# Reading an Antibody Interface on an R3H Domain-Containing Protein

The target is R3H domain-containing protein from Granulicella sp. WH15, and the binder is an antibody Fv, numbered sequentially along each chain.

Target sequence: MSKLNNLSNRVVCFLNRVIRQSGLGLEFQVEIERRCDCGCGEDGLLVVFEGPDTDLLLANRSELLTALEHVTAAMLRLPASRRRVLSFDVGSLRAEREQRLYCEAAVAMNLVESTGRMYSFAPMVRRDRHILIHQLEDHGLHAESVGVGWHRHVVVYPSTGLAYGGVGSSPPAESSSGLSSGTSPSLGLT

Starting antibody, heavy-chain and light-chain variable domains: VH: EVQLVESGPSLVKPSQTLSLTCSVTGDSVTSELWNWIRKFPGNKLEFMGYIDKHGHIHYKPSLKSRISITRDTSKNQYFLQLNSVTAEDTATYYCARSALYEDDDTFAMDYWGQGTSVTVSS VL: DIQMTQTTSSLSASLGDGITISCRASQDIDSYLNWYQQKPDGTVKLLIYYADSLHSGVPSRFSGSGSGTDYSLTISNLEQEDIATYFCQQAYDPSMTFGGGTKLEIK

This is the structural model for those sequences.
């Protein structure tokens, strides 16, 4: 229970000090974030910022937001393996990201249903892959993370093709055989 | 307790095909990510390729024209074939399992075979 | 391919000492870095994954650190069983590149 609650209290205490001392027009909420595609991972903390100075957090490809996340983790003495417990976001950026992912999922579902072939998304971070997988599974399609490291991405399968464990051409692994039927070439180029 | 055992010839002639088998016990070859690695006489390790739980394959680009990784789920084995070998393919060959550490979104090779020494010589 | 460099190919140290083994990547690998131990008998074991996470069953005298391009493995209170060659490996992209290894000897 309370390791996340203790960590949450420490995050709140630190960020309130930073905002007070900097004078930035920021507010934040701390949320519990489920971490597993199937609900089996450790929960994390998500900090969502709001307020008139959120544009400063987002400037230069969210440089300040990223830096504040790293400093907060360091001040709390989180080791590198535990830094994924803590994530920072901005309300407007979060909404834009979720809308984009919703639209991408809808396109993928239409393609899978119309062609009967699997669809590979571009590489993305675990939080975004989680959102996509939940959306796709809520619509009755099997989806999963594939690939390693920075190349991890979501693949969604047609409802009739899942039983055979990747029947057909291999998805775009880095093999020379090229794309499987149903894989969008344009998404494989990100 | 997961165990991996490499098997195959210890001597292969140049231009022939090297074929190795990794026999797995304590886990299914369909459960994680399964690798081939080799160690050259100078103690340098080289990743060669993997096959994942879904059957997706990745090869090291420099080997792509000569390498094949396959598996037999009924025997719980996976295989390496390396075509057109030369003396430069002389190495100790290892099979290894990579597990996904979900919280860190990363793979690491948590079980290795003992290795099998292969010499390519006329 | 991402190049992984272990500048020190060999280290000597006394029992009970602490040592640090360095590993540098040719680009930022975002802590996707593993450490392996190969004993003289050839057996290979995972020590550390994701830069600083201790693998199950590994003694706590082993620790990892670093970020970006620069990583380190620290062994404190050296024991005879720590005689081995230590390899770093990037898990950032599919090339899965290993470092050249650092051989540890106890004098």
């Amino acid at each position: 229970m309370s390791k996340l609650n203790n960590l949450s209290n420490r995050v709140v205490c630190f960020l309130n000090r930073v905002i007070r001392q900097s004078g930035l027009g920021l507010e934040f909420q701390v949320e519990i974030e489920r971490r597993c595609d199937c609900g089996c991972g450790e929960d994390g903390l998500l900090v969502v910022f709001e307020g008139p100075d959120t544009d400063l957090l987002l400037a230069n490809r969210s440089e300040l937001l990223t830096a504040l996340e790293h400093v907060t983790a360091a001040m709390l003495r989180l080791p590198a393996s535990r830094r994924r417990v803590l994530s920072f976001d901005v309300g407007s950026l979060r909404a834009e990201r979720e809308q984009r992912l919703y639209c991408e999922a809808a396109v993928a579902m239409n393609l899978v249903e119309s062609t009967g072939r699997m669809y590979s998304f571009a590489p993305m971070v675990r939080r975004d892959r989680h959102i996509l997988i939940h959306q796709l599974e809520d619509h009755g399609l099997h989806a999963e993370s594939v690939g390693v490291g920075w190349h991890r991405h979501v693949v969604v399968y047609p409802s009739t093709g899942l039983a055979y464990g990747g029947v057909g051409s291999s998805p775009p692994a880095e093999s020379s055989s090229g794309l499987s039927s149903g894989t969008s070439p344009s998404l494989g180029l990100t | 307790e997961v165990q991996l055992v490499e098997s195959g010839p210890s001597l292969v002639k140049p231009s022939q095909t090297l074929s190795l088998t990794c026999s797995v016990t304590g886990d299914s070859v369909t459960s994680e990510l399964w690798n081939w690695i080799r160690k050259f006489p100078g103690n340098k390790l080289e990743f060669m390729g993997y096959i994942d739980k879904h059957g997706h394959i990745h090869y090291k680009p420099s080997l792509k024209s000569r390498i094949s990784i396959t598996r037999d789920t009924s025997k719980n084995q996976y295989f390496l074939q390396l075509n057109s070998v030369t003396a430069e393919d002389t190495a100790t060959y290892y099979c290894a399992r990579s597990a996904l550490y979900e919280d860190d979104d990363t793979f690491a090779m948590d079980y290795w075979g003992q290795g099998t020494s292969v010499t390519v010589s006329s | 391919d991402i190049q992984m460099t272990q500048t020190t190919s060999s280290l000597s140290a006394s029992l009970g000492d602490g040592i640090t083994i360095s590993c540098r990547a040719s680009q930022d690998i975002d802590s996707y870095l593993n450490w392996y131990q190969q004993k003289p008998d050839g057996t290979v074991k995972l020590l550390i994954y994701y830069a600083d996470s201790l693998h199950s069953g590994v003694p706590s005298r082993f620790s990892g650190s670093g970020s970006g391009t620069d990583y380190s493995l620290t062994i404190s209170n050296l024991e005879q069983e720590d005689i081995a060659t230590y390899f770093c490996q990037q898990a950032y992209d599919p090339s899965m590149t290993f470092g050249g290894g650092t051989k540890l000897e106890i004098k």

Every structure and every outcome below is computed: binding was judged from modelled complexes, not measured.

## 1. Heavy-chain Leu33→Phe + light-chain Ser31→Glu + light-chain Asp52→Leu

If these three substitutions were the only difference from the starting design, the best design so far, would binding remain the same? Heavy-chain Leu33 (CDR-H1) only grazes the target's Val148, and light-chain Ser31 (CDR-L1) has no steady contact. Light-chain Asp52 (CDR-L2) hydrogen-bonds to the target's Ser81.

Result: No, it is predicted to decrease. The model settles on no dependable arrangement, so new contacts can't be read. Losing the polar Asp52 link to Ser81 may contribute, but three changes came together and none can be singled out. The starting design stays the reference.

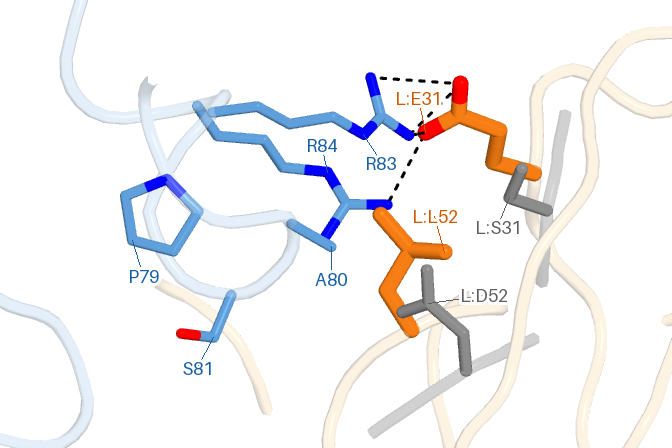
Light-chain Asp52→Leu and Ser31→Glu, with old side chains in gray, new ones in orange and target residues, including Ala80, Ser81 and Arg84, in blue. These views use one predicted model apiece and draw its polar contacts as dashes; the text goes by what most predictions agree on, which may be fewer bonds.

## 2. Heavy-chain Asp105→Thr + light-chain Tyr92→Phe + light-chain Pro94→Thr

I wonder if you could help me understand the effect of these substitutions on how well the binder recognises the target. Heavy-chain Asp105 (CDR-H3) forms salt bridges with the target's Arg129 and Arg152 and packs against Arg126. In CDR-L3, light-chain Tyr92 stacks on the target's Trp150 and shares a backbone hydrogen bond with it, while Pro94 packs against Val148 and His151.

Result: Recognition is predicted to suffer. Again no reliable pose emerges. Threonine carries no charge to offer the arginines, which is a plausible cause, though the two light-chain changes could matter too. None of the three is kept.

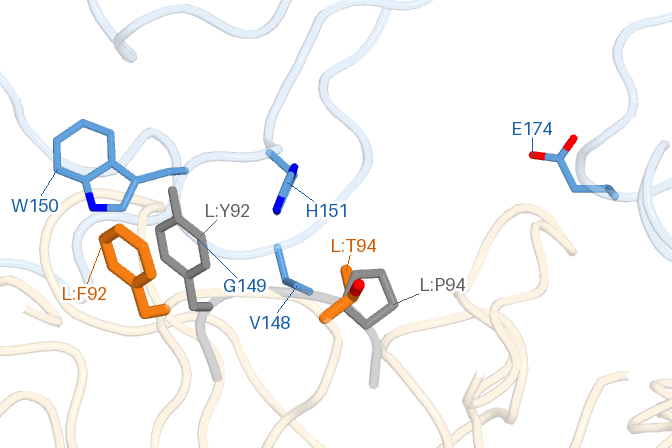
Light-chain Tyr92→Phe and Pro94→Thr beside the target's Val148, Trp150 and His151.

## 3. Light-chain Asp52→Ser

Is the interaction with the target likely to be reinforced by light-chain Asp52→Ser? This is the CDR-L2 aspartate that hydrogen-bonds to the target's Ser81, now changed alone.

Result: No, the prediction is that it is likely undermined. The modelled pose is too uncertain to show what Ser52 touches. Serine is polar but shorter and uncharged, so it may not replace what Asp52 provides. Asp52 remains.

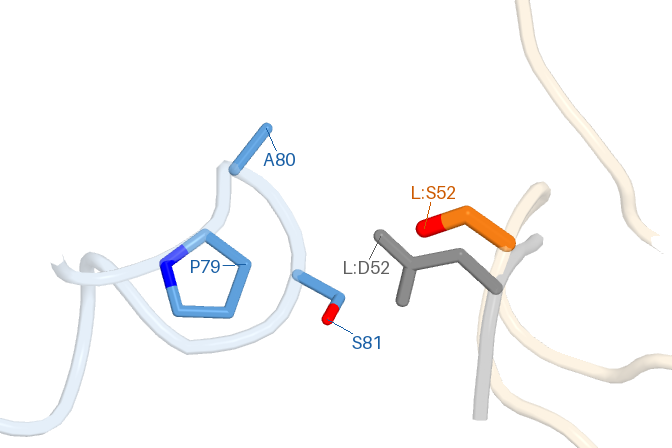
Light-chain Asp52→Ser near the target's Pro79, Ala80 and Ser81.

## 4. Light-chain Tyr92→Gly

Which better describes the Tyr92→Gly variant: a stronger binder than the best design so far, or a weaker one? Light-chain Tyr92 (CDR-L3) packs its ring on the target's Trp150 and pairs with it through the backbone. Glycine has no side chain at all.

Result: A far stronger binder, by prediction. Gly92 keeps the backbone hydrogen bond to Trp150, and light-chain Ile2, Ile29 and Tyr32 now all pack on that tryptophan. The likely reason is size: removing one ring seems to make room for several other side chains. This candidate becomes the best design so far.

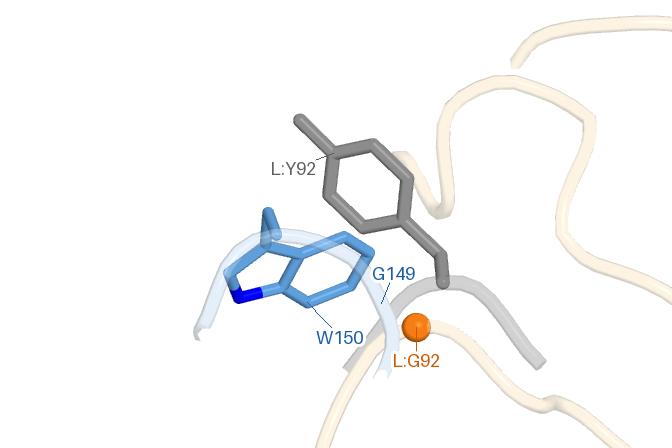
Light-chain Tyr92→Gly at the target's Gly149 and Trp150.

## 5. Heavy-chain His56→Phe + heavy-chain Glu102→Gly + heavy-chain Asp104→Ser

Describe how this triple variant binds the target compared with the best design so far. Heavy-chain His56 (CDR-H2) packs on the target's Val146. In CDR-H3, Glu102 packs on Cys40 and makes both a salt bridge and a backbone hydrogen bond to Arg126, while Asp104 only skims Arg84.

Result: It is predicted to bind more tightly than the reference. Phe56 reaches the target's Met118, Val146, Val155 and Pro185; Gly102 gives up its salt bridge; Ser104 packs on Arg84. The pose shifts, and heavy-chain Asp103 and light-chain Asp52 and Ser53 gain links to Arg84. An aromatic ring suits the largely nonpolar surroundings of position 56, but the gain can't be assigned to one substitution. All three are carried forward.

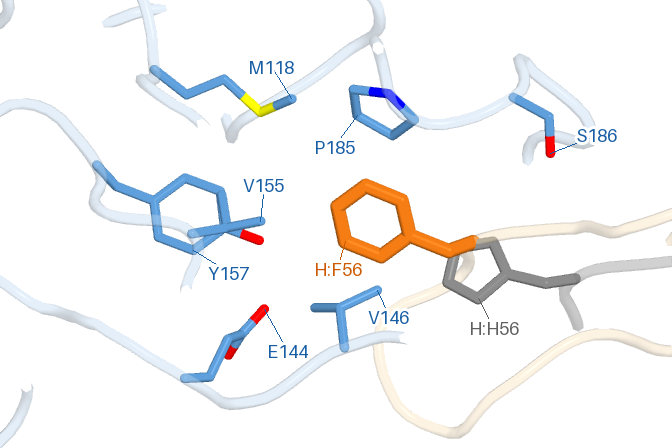
Heavy-chain His56→Phe among the target's Met118, Val146, Val155 and Pro185.

## 6. Light-chain Tyr50→Glu

If light-chain Tyr50→Glu were the only difference from the best design so far, would binding remain the same? Tyr50 (CDR-L2) packs on the target's Arg84.

Result: No, it is predicted to decrease. Glu50 does form a salt bridge with Arg84, but the pose shifts. Light-chain Asp52 loses its own salt bridge to that arginine, heavy-chain Asp103 loses its backbone hydrogen bond there, and heavy-chain Leu100 no longer packs on Arg152. One new charge pair probably doesn't repay those losses. Tyr50 stays.

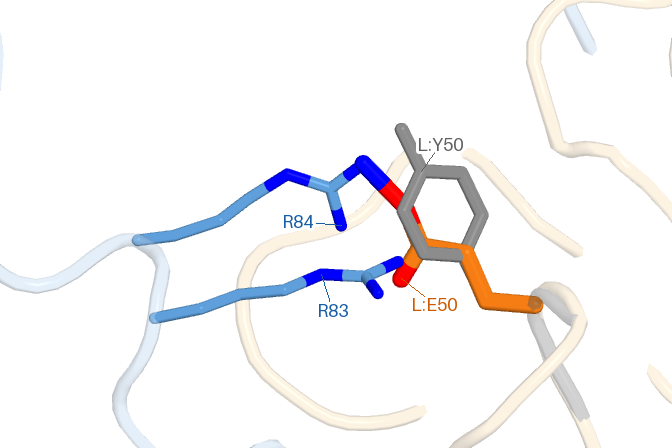
Light-chain Tyr50→Glu by the target's Arg83 and Arg84, with the old binder laid onto the new pose.

## 7. Light-chain Asp93→Asn

I wonder if you could help me understand the effect of light-chain Asp93→Asn on recognition of the target. Asp93 (CDR-L3) hydrogen-bonds to the target's His151.

Result: Recognition is predicted to look essentially the same. Asn93 packs on the target's Trp150 and His151, and heavy-chain Phe107 picks up packing on Arg152 as the pose shifts. Asparagine is close to aspartate in size and polarity, so the negative charge appears to matter little here. The best design so far keeps Asp93.

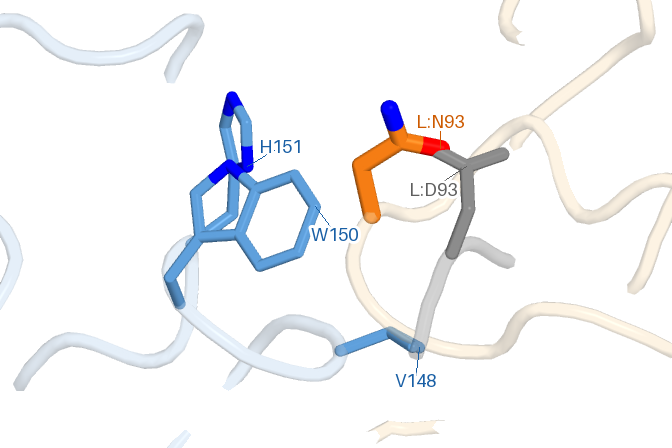
Light-chain Asp93→Asn facing the target's Val148, Trp150 and His151.

## 8. Heavy-chain Asp103→Lys

Is the interaction with the target likely to be reinforced by heavy-chain Asp103→Lys? Asp103 (CDR-H3) packs on the target's Gly41, and its backbone hydrogen-bonds to Arg84. The target's acidic Glu42 is close by.

Result: No, it is likely undermined, according to the model. Lys103 finds Glu42 and forms a salt bridge, yet the backbone link to Arg84 is gone and light-chain Tyr50 loses its packing on that same arginine. The new charge pair seems not to make up for the disturbed contacts. Asp103 is retained.

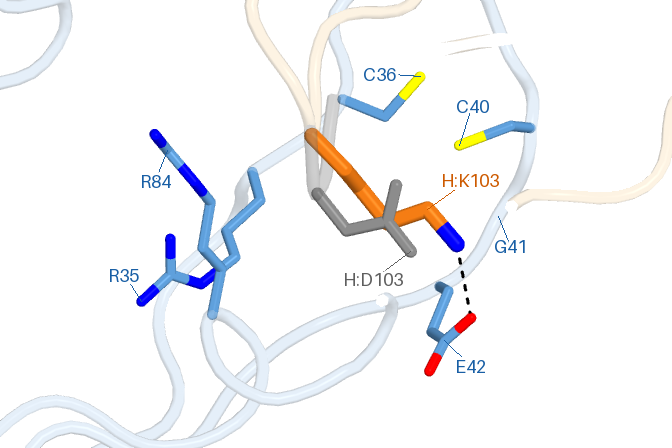
Heavy-chain Asp103→Lys near the target's Gly41, Glu42 and Arg84.

## 9. Heavy-chain Leu100→Phe + light-chain Ile29→Tyr + light-chain Gly92→Ile

Which better describes this variant: a stronger binder than the best design so far, or a weaker one? Heavy-chain Leu100 (CDR-H3) packs on the target's Arg152 and pairs through the backbone with Gly39. Light-chain Ile29 (CDR-L1) packs on Trp150, to which Gly92 (CDR-L3) is joined by a backbone hydrogen bond.

Result: A weaker one, by prediction. The binder adopts a different pose, although Phe100 packs on Val148 and Arg152, Tyr29 still meets Trp150, and Ile92 adds packing on Gly149 and Trp150. Extra bulk around Trp150 may be crowding it, but the three effects can't be separated. All are dropped.

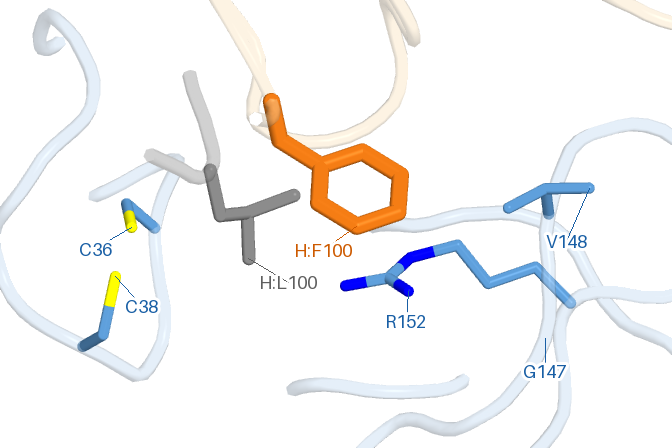
Heavy-chain Leu100→Phe close to the target's Cys38, Val148 and Arg152.

## 10. Heavy-chain Gly102→Glu + heavy-chain Phe107→Tyr + light-chain Gly92→Tyr

Describe how this variant binds the target compared with the best design so far. Heavy-chain Gly102 (CDR-H3) lightly brushes the target's Arg35, Cys36 and Arg126, Phe107 packs on Val148, and light-chain Gly92 holds its backbone bond to Trp150. Two of these substitutions restore starting residues.

Result: It is predicted to bind more weakly than the reference. Glu102 regains its salt bridge with Arg126, and Tyr107 still packs on Val148. Tyr92 packs on Trp150 again, but light-chain Ile2 and Ile29 lose their places there, which suggests competition for space. The changes came as a set, so blame stays shared, and none is adopted.

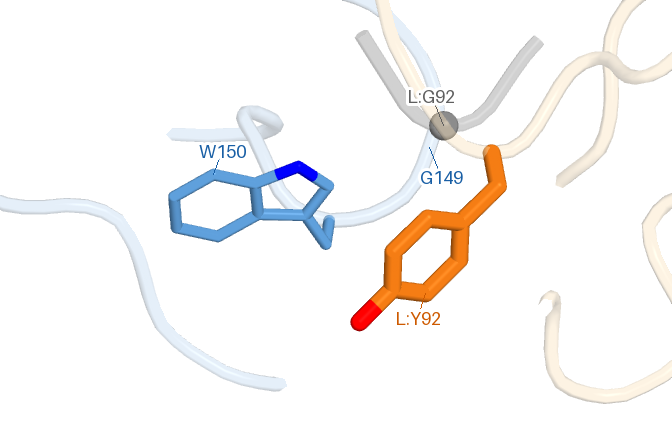
Light-chain Gly92→Tyr at the target's Gly149 and Trp150.

## 11. Light-chain Asp52→Leu

If light-chain Asp52→Leu were the only difference from the best design so far, would binding remain the same? In this design, Asp52 (CDR-L2) packs on the target's Ser81 and forms a salt bridge with Arg84.

Result: No, it is predicted to increase. Leu52 packs on Ala80 and Ser81; the salt bridge goes, as does light-chain Ser53's hydrogen bond to Arg84. Leucine's larger nonpolar surface probably suits Ala80 better than a charge does. The same substitution sat in the weaker first candidate, but with two others and in a different background. Leu52 is carried forward.

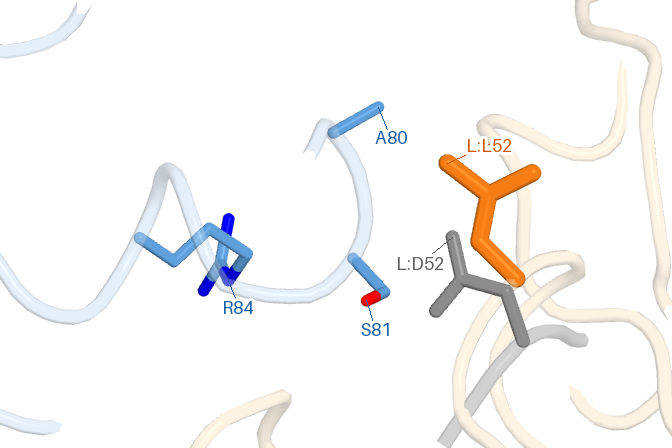
Light-chain Asp52→Leu against the target's Ala80, Ser81 and Arg84.

## 12. Light-chain Asp93→Ser

I wonder if you could help me understand the effect of light-chain Asp93→Ser on recognition of the target. Asp93 (CDR-L3) now packs on the target's Trp150.

Result: Recognition is predicted to look essentially the same. Ser93 also packs on Trp150, despite a small shift in pose. As with asparagine, the charge seems dispensable. Asp93 stays in the best design so far.

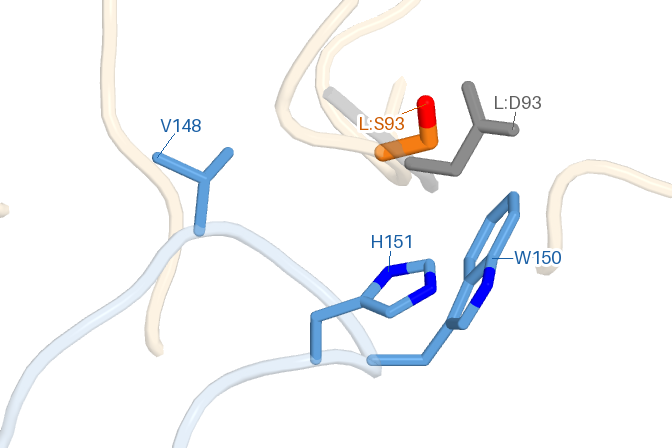
Light-chain Asp93→Ser beside the target's Val148, Trp150 and His151.

## 13. Heavy-chain Ile57→Tyr

Is the interaction with the target likely to be reinforced by heavy-chain Ile57→Tyr? Ile57 (CDR-H2) has no steady contact with the target.

Result: No, it is likely left as is, the model suggests. Tyr57 makes no steady contact either, though the pose shifts. With nothing firmly held before or after, a small effect is unsurprising. Ile57 remains.

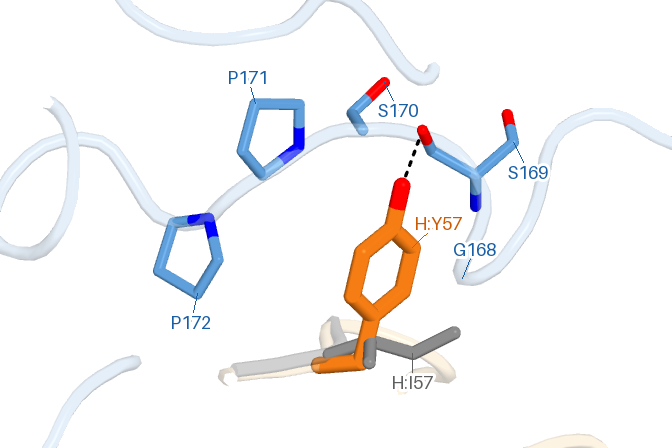
Heavy-chain Ile57→Tyr near the target's Gly168 to Ser170 and Pro171, with the old binder laid onto the new pose.

## 14. Heavy-chain Phe56→Leu + heavy-chain Ile57→Leu + heavy-chain Asp103→Asn

Which better describes this variant: a stronger binder than the best design so far, or a weaker one? Heavy-chain Phe56 (CDR-H2) packs on the target's Met118 and Val146, while neighbouring Ile57 touches nothing steadily. Asp103 (CDR-H3) packs on Gly41, with a backbone hydrogen bond to Arg84.

Result: A far weaker one, by prediction. Leu56 merely grazes Val146 and Leu179, and Leu57 stays out of contact. Asn103 still packs on Gly41, but its backbone bonds to Arg126 instead of Arg84. Leucine's smaller, non-aromatic side chain may fill the Phe56 site poorly, though Asn103 could share the cost. All three are rejected.

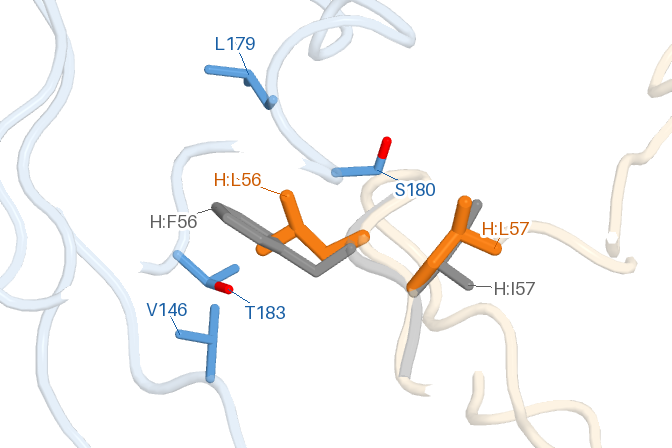
Heavy-chain Phe56→Leu and Ile57→Leu near the target's Val146 and Leu179, with the old binder laid onto the new pose.

## 15. Heavy-chain Tyr50→Trp + heavy-chain Asp52→Ser + light-chain Pro94→Leu

Describe how this variant binds the target compared with the best design so far. Heavy-chain Tyr50 (CDR-H2) packs on the target's Val148, and heavy-chain Asp52 (CDR-H2) just skims Val146. Light-chain Pro94 (CDR-L3) packs on Val148 and His151.

Result: It is predicted to bind far more weakly than the reference. No trustworthy pose remains to explain why. Altered bulk on both sides of Val148 may upset the fit, but the substitutions can't be told apart. The original residues stay.

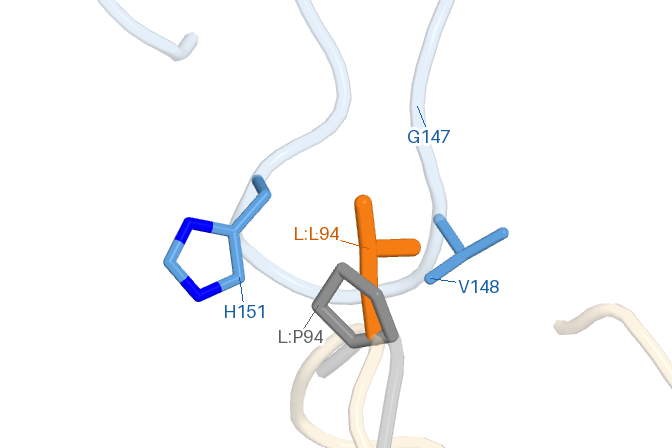
Light-chain Pro94→Leu at the target's Val148 and His151, with the variant laid onto the earlier design's pose.

## 16. Heavy-chain Glu32→Asp + heavy-chain Phe107→Arg + light-chain Tyr50→Arg

If these three substitutions were the only difference from the best design so far, would binding remain the same? Heavy-chain Glu32 (CDR-H1) scarcely meets the target's Cys38, Phe107 (CDR-H3) packs on Val148, and light-chain Tyr50 (CDR-L2) packs on Arg84.

Result: No, it is predicted to decrease greatly. The pose is unreliable, so contacts give no direct explanation. Both new arginines would bring positive charge to a surface already rich in arginine, and repulsion is a reasonable suspicion. Nothing is carried forward.

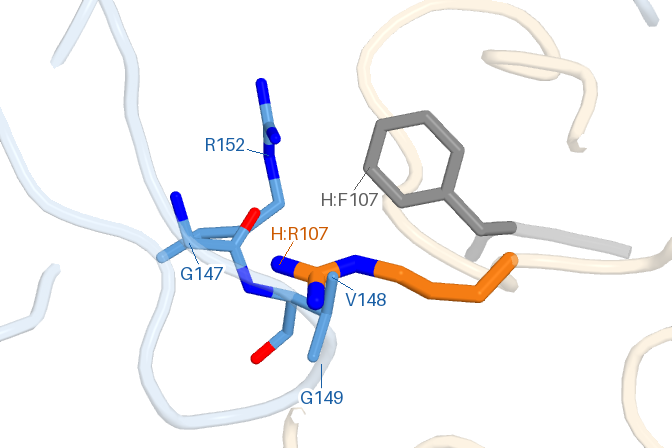
Heavy-chain Phe107→Arg by the target's Val148 and Arg152, with the variant laid onto the earlier design's pose.

## 17. Heavy-chain Asp105→Asn

I wonder if you could help me understand the effect of heavy-chain Asp105→Asn on recognition of the target. Asp105 (CDR-H3) forms salt bridges with the target's Arg129 and Arg152.

Result: Recognition is predicted to suffer badly. No dependable pose survives. Asparagine is nearly the same size but uncharged, so the lost negative charge is the likely cause. Asp105 stays.

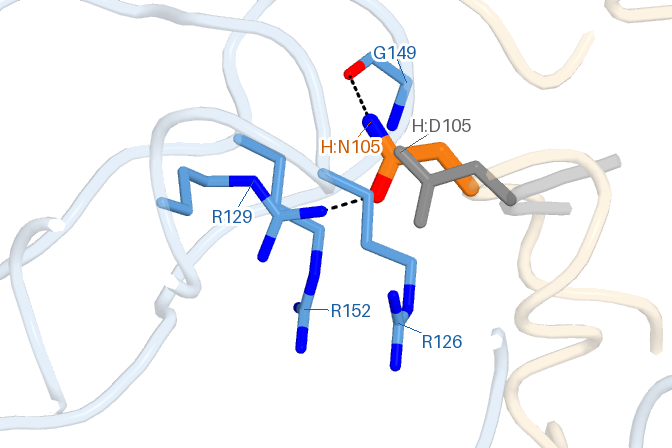
Heavy-chain Asp105→Asn facing the target's Arg126, Arg129 and Arg152.

## The final design

The overall best is the design reached with light-chain Asp52→Leu. It also carries light-chain Tyr92→Gly and heavy-chain His56→Phe, Glu102→Gly and Asp104→Ser, and is predicted to bind far better than the start.

Final antibody sequence: VH: EVQLVESGPSLVKPSQTLSLTCSVTGDSVTSELWNWIRKFPGNKLEFMGYIDKHGFIHYKPSLKSRISITRDTSKNQYFLQLNSVTAEDTATYYCARSALYGDSDTFAMDYWGQGTSVTVSS VL: DIQMTQTTSSLSASLGDGITISCRASQDIDSYLNWYQQKPDGTVKLLIYYALSLHSGVPSRFSGSGSGTDYSLTISNLEQEDIATYFCQQAGDPSMTFGGGTKLEIK

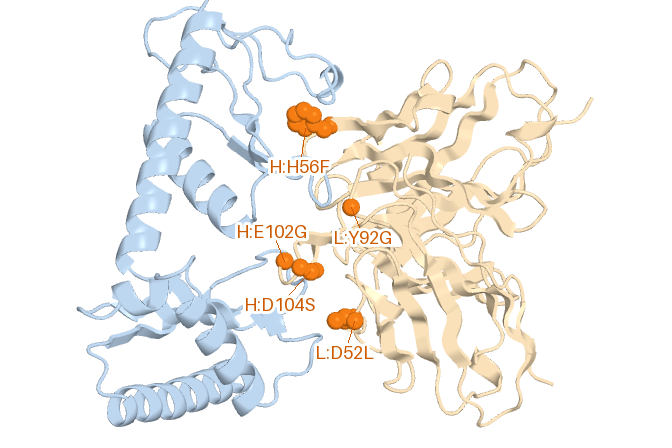
The whole final complex, with the target in pale blue, the binder in pale orange and the side chains that differ from the start as orange spheres.

## What this target wants from a binder

The predictions favor a negative charge at heavy-chain position 105, facing the target's Arg129 and Arg152. Asparagine alone is heavily penalised there, and threonine fell within a weaker set.

Around the target's Trp150, they favor glycine at light-chain position 92, leaving space for Ile2, Ile29 and Tyr32. Larger residues there did worse, though isoleucine and the return to tyrosine were tested only in company.

At light-chain position 52, leucine is favored against Ala80 and Ser81 in the improved background; serine failed in the original one. Light-chain Tyr50 is best left to pack on Arg84, since glutamate weakens binding and arginine appeared in a much weaker set.

Heavy-chain position 56 seems to want phenylalanine beside Met118 and Val146, and Tyr50 and Phe107 seem to suit Val148, as does light-chain Pro94. That evidence comes from combined substitutions and is less certain. Heavy-chain Asp103 should not become lysine.

Light-chain position 93 and heavy-chain position 57 look tolerant, so they offer little to gain. Above all, avoid trading established contacts for a single new salt bridge, and avoid adding positive charge beside the target's arginines.